User: The target is a universal stress protein from Latilactobacillus.

Target sequence: MADNYQRILVGLDGSTIAQQAFEEAVAVAKRNRAALFIASIVPDNEYASVAVGASMQMIDAETAEAEKRVHEATRYAEEHGVTKVVPIVRVADPRRALAETLPVDYHIDLIMLGITGKGVIQRLLVGSVAQYVSRHATTNVMLVKQRTLQEPVATEEK

Starting minibinder: PIARIIVARRDGDRYRAVSRTEVDLDDEDAFARTLQRAALLPGDIVAVPPDPPDDERRALGERA

Structure prediction before any mutation:
Amino acid sequence: MADNYQRILVGLDGSTIAQQAFEEAVAVAKRNRAALFIASIVPDNEYASVAVGASMQMIDAETAEAEKRVHEATRYAEEHGVTKVVPIVRVADPRRALAETLPVDYHIDLIMLGITGKGVIQRLLVGSVAQYVSRHATTNVMLVKQRTLQEPVATEEK
Amino acid sequence: PIARIIVARRDGDRYRAVSRTEVDLDDEDAFARTLQRAALLPGDIVAVPPDPPDDERRALGERA
């Protein structure tokens, strides 16, 4: 095979960190002329604690958001020179999907994620998805550190 | 398992390894502590290869 990455999986969960990891994955995919697989996983465990009718509505709403997210990401990647982009939406456990299922199904040779996810204390933690994927994936894993410590507030001082 | 993690930092249009450390991935606290001690800068990448590369240190007069 080539001596660089050819099939790159990146996870999008709607967080700023995941968006930054995705933008980095686009740059890596362009440089390596790799296929970019953009996955947004709707967690299936969150619905067990709500009433059935409400959980179906929440699944539909989150799936629609995930579809929009991967479509916008696909457009971004194509505009930035990635020639093969595959959007993926799944209702599943994000840890297993990103570490095991999707890499096998799509023959992934690199997984890219934000080092943390939503709601993580700012600098000291590796998110549970990132830690699980790092431990269980059979491919290289790259975790991206957020460029800002929190949501952008202003573009510059003064 | 024991993994070698590599911290990479942007240098122009490429990444340069700025540290290499071994960590027991079965010890969740050790992974977090190792990343904390690495003093990650914004935009750094943490690479976790599935097996430590056997010859990252090249015998051809290398410096990593």

Expert: All structures and binding effects here are computed predictions, not measurements.

User: What does swapping the binder's aspartate 55 to glutamate do?

Expert: It is predicted to be neutral. Neither acid keeps in contact with the target from this loop, and the starting design remains the reference, our best so far.

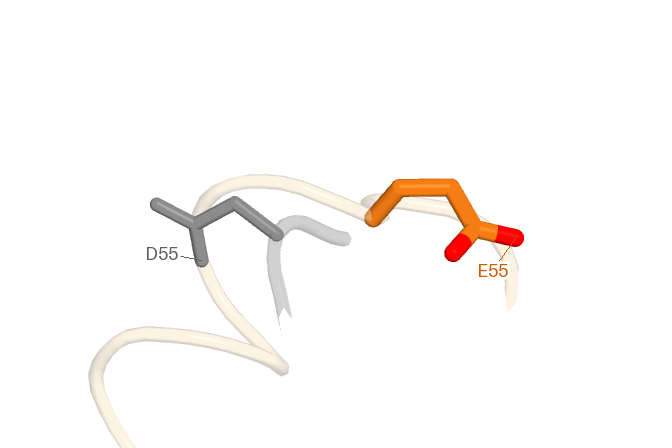
Aspartate 55 to glutamate, overlaid with the old side chain gray and the new orange; target residues, otherwise blue, are too distant to appear. These views use one predicted model apiece and draw its polar contacts as dashes; some don't hold up in repeat predictions, and the text doesn't count them.

User: And leucine 35 to alanine?

Expert: The calculation strongly disfavors it. Leu35, in the binder's first helix, rests against the target's Ile115 and Val126, while the variant has no reliable placement. Alanine is probably too small to cover that hydrophobic patch.

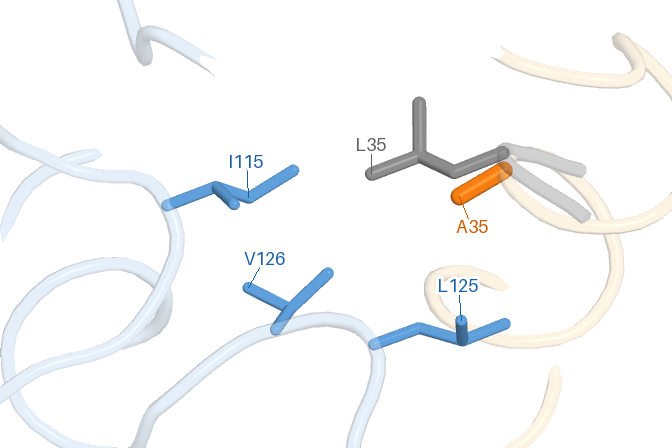
Leucine 35 to alanine, with target Ile115, Leu125 and Val126.

User: What about alanine 59 to valine?

Expert: This swap is computed to be favorable and enters the reference. Ala59, in the second helix, has no lasting contact, whereas Val59 hydrogen-bonds to the target's Tyr5. The bond uses the binder's backbone, so valine may help indirectly by positioning the helix.

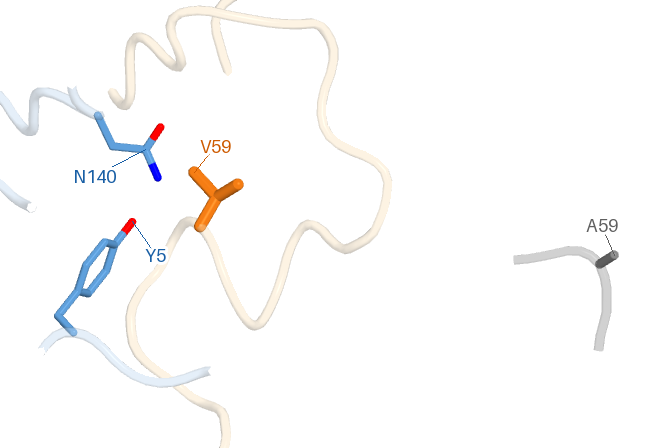
Alanine 59 to valine, overlaid, with target Tyr5 and Asn140.

User: Glycine 12 to methionine?

Expert: The prediction is neutral, so glycine stays. Neither residue engages the target from this loop. Elsewhere, binder Arg63 approaches the similarly charged target Arg33, without evident cost.

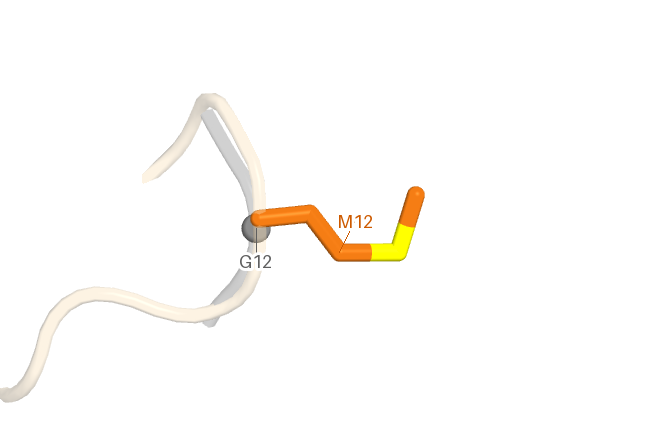
Glycine 12 to methionine, with no target residue near enough to draw.

User: How does aspartate 26 to arginine fare?

Expert: It is computed to make little difference and is dropped. This loop position trades a salt bridge with target Arg135 for a hydrogen bond from its backbone. Binder Leu25, Gly43 and Arg63 gain hydrogen bonds, while Glu62 loses its salt bridge to target Arg31, so the changes may cancel.

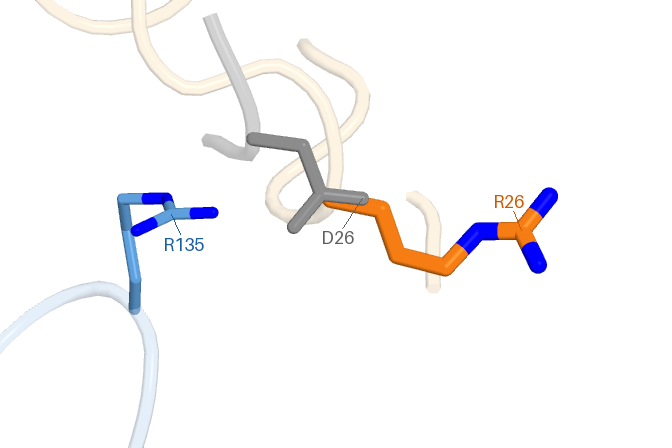
Aspartate 26 to arginine, with target Arg135.

User: Arginine 58 to alanine?

Expert: This step is predicted to be neutral, and the reference holds. Arg58, in the second helix, leans on target Asp3, while alanine only grazes target Asn4 and Tyr5. The long side chain seems dispensable.

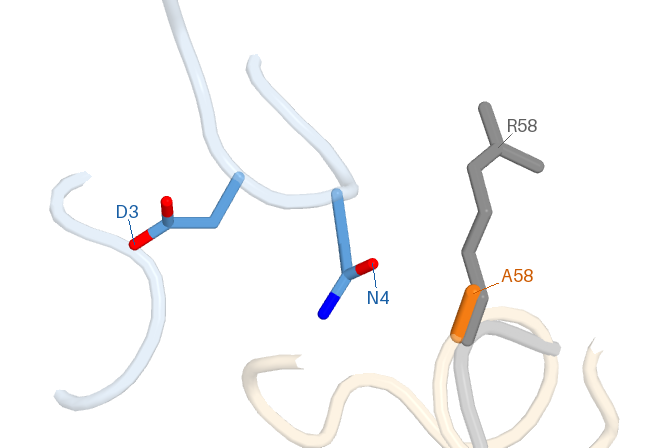
Arginine 58 to alanine, with target Asp3 and Asn4.

User: What if arginine 10 to glutamate, proline 42 to leucine and isoleucine 45 to threonine come together?

Expert: The set is predicted to be highly deleterious, leaving no dependable pose. In the reference, strand residue Arg10 forms a salt bridge with target Glu24, loop residue Pro42 meets target Arg147 and Thr148, and strand residue Ile45 covers target Met142 and Val144. Charge repulsion or lost hydrophobic packing could be responsible, but no swap is isolated.

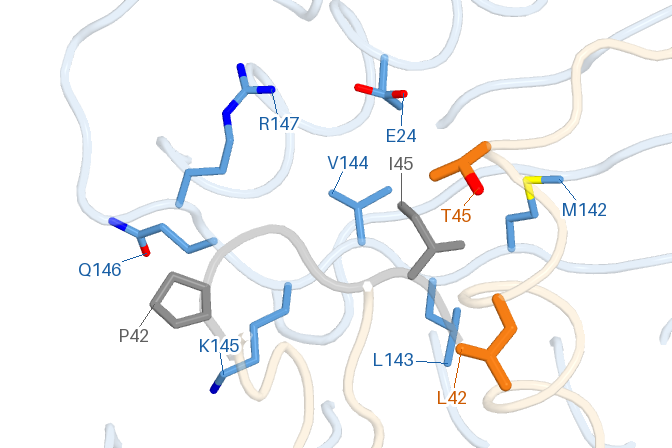
Proline 42 to leucine and isoleucine 45 to threonine on the earlier pose, with target Glu24 and Met142 through Arg147.

User: And arginine 9 to glutamate?

Expert: The calculation favors it, and it is carried forward. Neither side chain holds onto the target from the first strand, so direct contacts don't explain this. The pose shifts: binder Asp13, Tyr15 and Leu25 gain contacts with target Arg31, Met142 and Arg135, respectively, while binder Phe31 and Leu40 lose some packing.

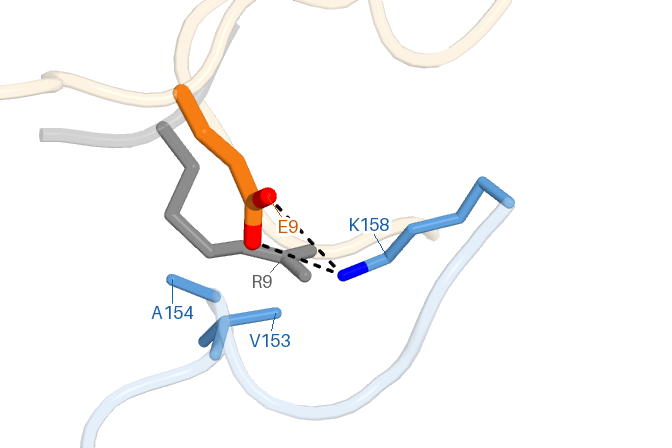
Arginine 9 to glutamate, with target Val153, Ala154 and Lys158.

User: What about valine 46 to lysine, arginine 58 to histidine and valine 59 to serine?

Expert: Together they are computed to be neutral and are not kept. Position 46, in the third strand, only brushes the target either way. The helix positions 58 and 59 lose their contacts with target Asn4, Tyr5, Asp109 and Asn140, which suggests these are dispensable or that the swaps offset one another.

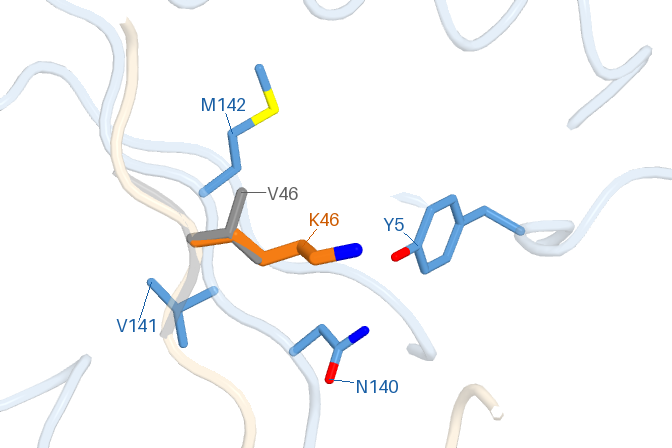
Valine 46 to lysine, with target Tyr5, Asn140, Val141 and Met142.

User: Arginine 16 to glutamate?

Expert: The calculation is indifferent, so arginine stays. This second-strand position has no stable target partner with either charge, although binder Gln36 loses touch with target Val126.

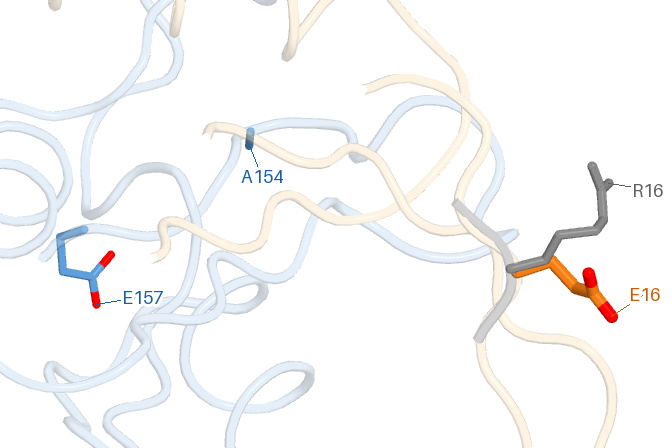
Arginine 16 to glutamate, with target Ala154 and Glu157.

User: How about leucine 25 to serine?

Expert: It is predicted to be neutral, leaving the reference unchanged. Serine gives up leucine's packing against target Arg135 but preserves the loop's backbone hydrogen bond to it. The pose shifts, and binder Asp44 exchanges contacts, including a salt bridge to target Arg147, for backbone pairing with target Lys145.

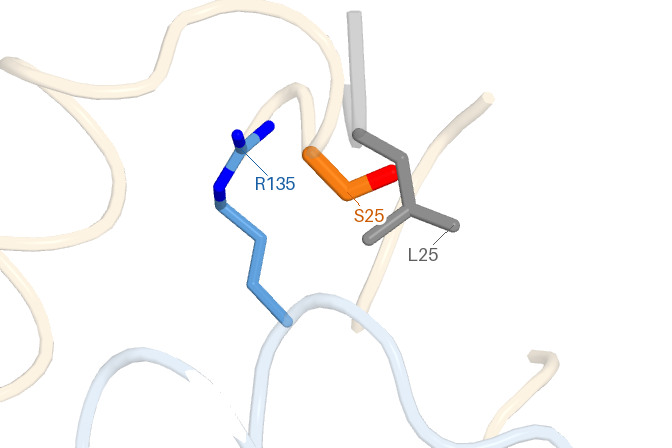
Leucine 25 to serine, with target Arg135.

User: Leucine 35 to methionine?

Expert: The computed effect is neutral, and leucine stays. Leu35 now lies against target Val126 and Gln131, and methionine retains the Val126 contact. Given the alanine result, hydrophobic bulk appears to matter more here than exact shape.

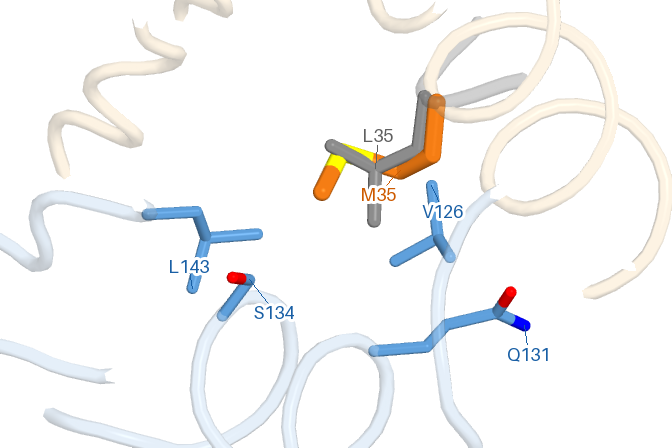
Leucine 35 to methionine, with target Val126, Gln131, Ser134 and Leu143.

User: And arginine 58 to tyrosine?

Expert: The calculation neither favors nor disfavors it, so the reference stands. Arg58 now hydrogen-bonds to the target's Asn4 backbone, touches its Tyr5 and forms a salt bridge with its Asp109. Tyrosine simply sits against Asn4 and Tyr5, so the bridge seems unnecessary.

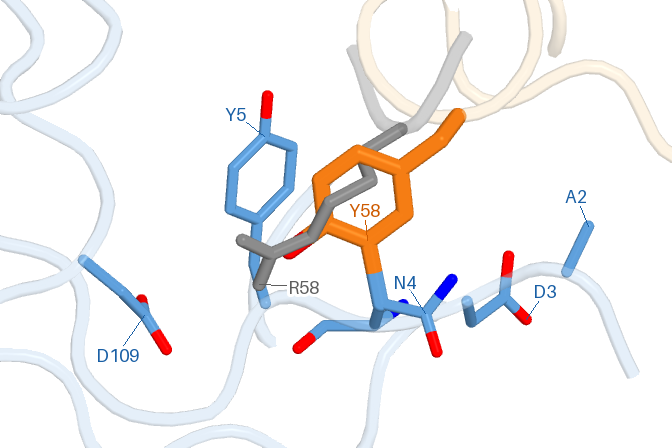
Arginine 58 to tyrosine, with target Ala2 through Tyr5 and Asp109.

User: What does valine 46 to glycine do?

Expert: It is computed to be strongly unfavorable, and no trustworthy pose emerges. Val46 only skims target Val141 and Met142, so lost packing hardly explains it. Since lysine is tolerated here in a combined step, glycine's flexibility may be what unsettles the strand that pairs with the target.

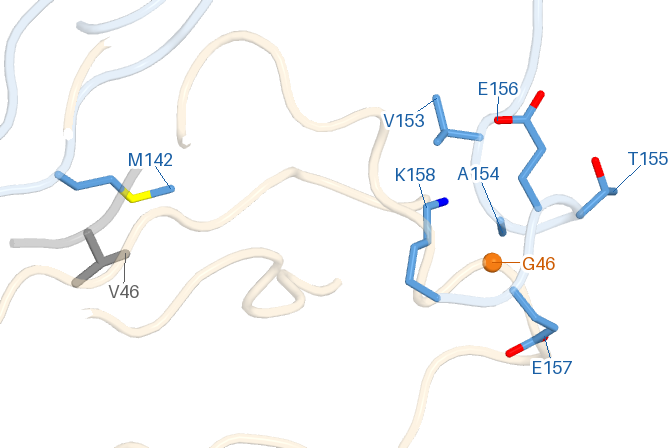
Valine 46 to glycine on the earlier pose, with target Met142 and Val153 through Lys158.

User: What about arginine 10 to tyrosine, arginine 58 to glutamine and alanine 64 to tyrosine?

Expert: This combination is predicted to be deleterious. Tyr10 lacks the salt bridge to target Glu24, Gln58 makes only a backbone hydrogen bond to target Tyr5, and terminal Tyr64 loses alanine's faint contact with target Asp3. The pose shifts, and binder Asp13 leaves target Arg31. Because position 58 tolerates other swaps, losing Arg10 is a plausible but unproven cause.

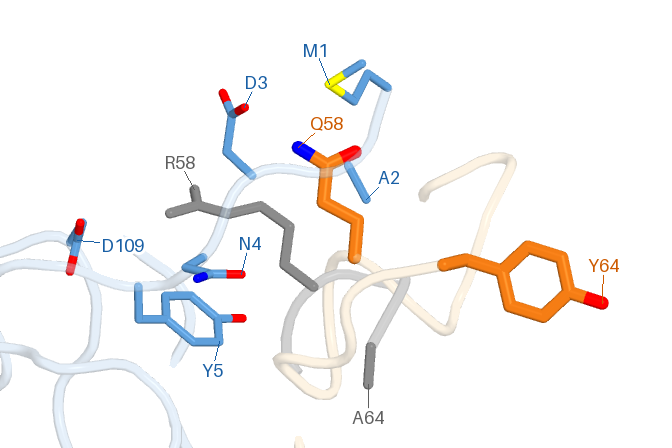
Arginine 58 to glutamine and alanine 64 to tyrosine, with target Met1 through Tyr5 and Asp109.

User: And leucine 25 to arginine, proline 50 to serine and aspartate 55 to glutamate?

Expert: These loop swaps are favored by the calculation, and all join the reference. Arg25 keeps its backbone bond to target Arg135 and replaces leucine's packing with hydrogen bonds to the target backbone at Ser134 and Arg135. Pro50 has no persistent contact, whereas Ser50, which offers a hydroxyl and a backbone NH, hydrogen-bonds to target Asn140 and touches Thr139. Glu55 loses aspartate's glancing contact with Asn140. The new bonds may explain the gain, but no single swap can be credited.

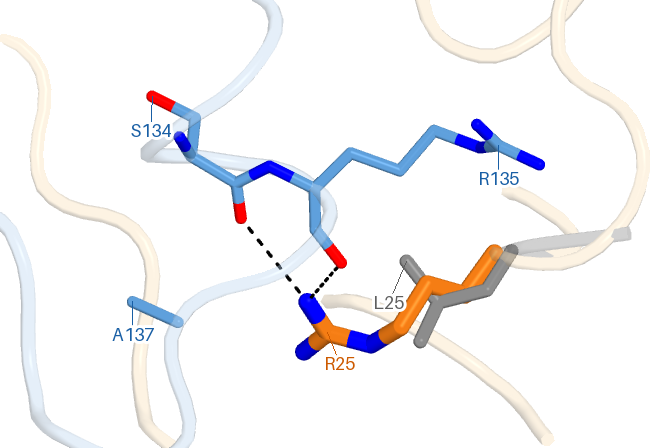
Leucine 25 to arginine, with target Ser134, Arg135 and Ala137.

User: Proline 42 to glutamine?

Expert: The predicted effect is neutral, so proline stays. Both residues make only slight contact with target Lys145 from this loop.

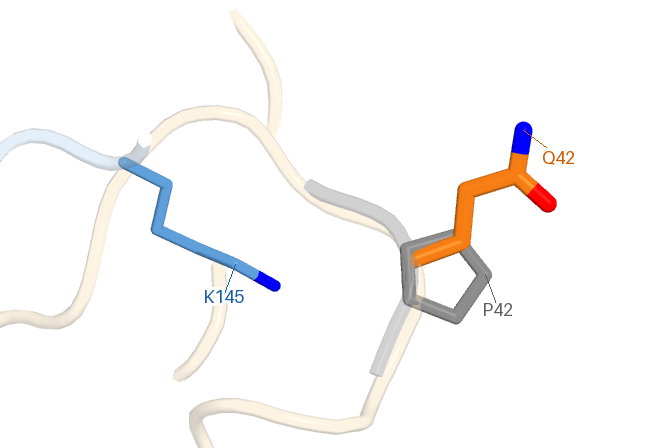
Proline 42 to glutamine, with target Lys145.

User: Which design is best overall?

Expert: The calculation strongly favors the current reference over the start, with a confidently modelled interface. It carries arginine 9 to glutamate, leucine 25 to arginine, proline 50 to serine, aspartate 55 to glutamate and alanine 59 to valine.

Final sequence: PIARIIVAERDGDRYRAVSRTEVDRDDEDAFARTLQRAALLPGDIVAVPSDPPDEERRVLGERA

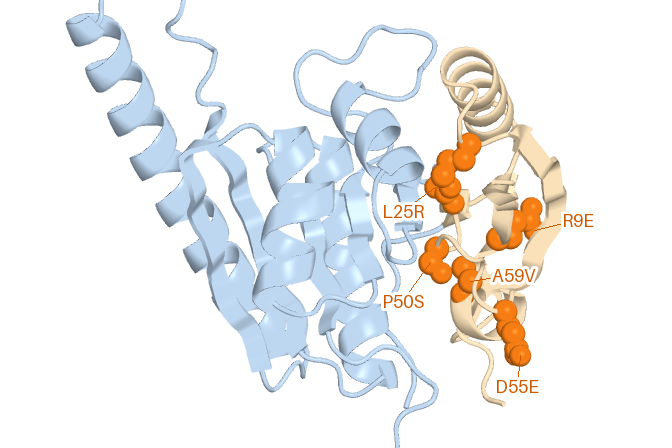
The whole final complex, with the target pale blue, the binder pale orange and changed side chains as orange spheres.

User: What does this target want from a binder?

Expert: The predictions favor a binder strand that pairs with the target's own, the backbones of Asp44, Val46 and Val48 bonding to target Lys145, Leu143 and Val141. Hydrophobic side chains flank it: Ile45 covers target Met142 and Val144, and position 35 calls for a bulky residue, leucine or methionine, against target Val126.

Around that core, the favored design uses polar contacts. Binder Arg10 and Tyr15 meet target Glu24, Arg25 reaches the target backbone at Ser134 and Arg135, and Ser50 bonds to target Asn140. Val59 and Glu9 are each predicted to help, perhaps indirectly, while positions 12, 16, 26, 42, 55 and 58 tolerate the single swaps tried.

The predictions argue most clearly against alanine at 35 and glycine at 46. Replacing Arg10 or making Ile45 polar also looks risky, though that evidence comes only from combined swaps.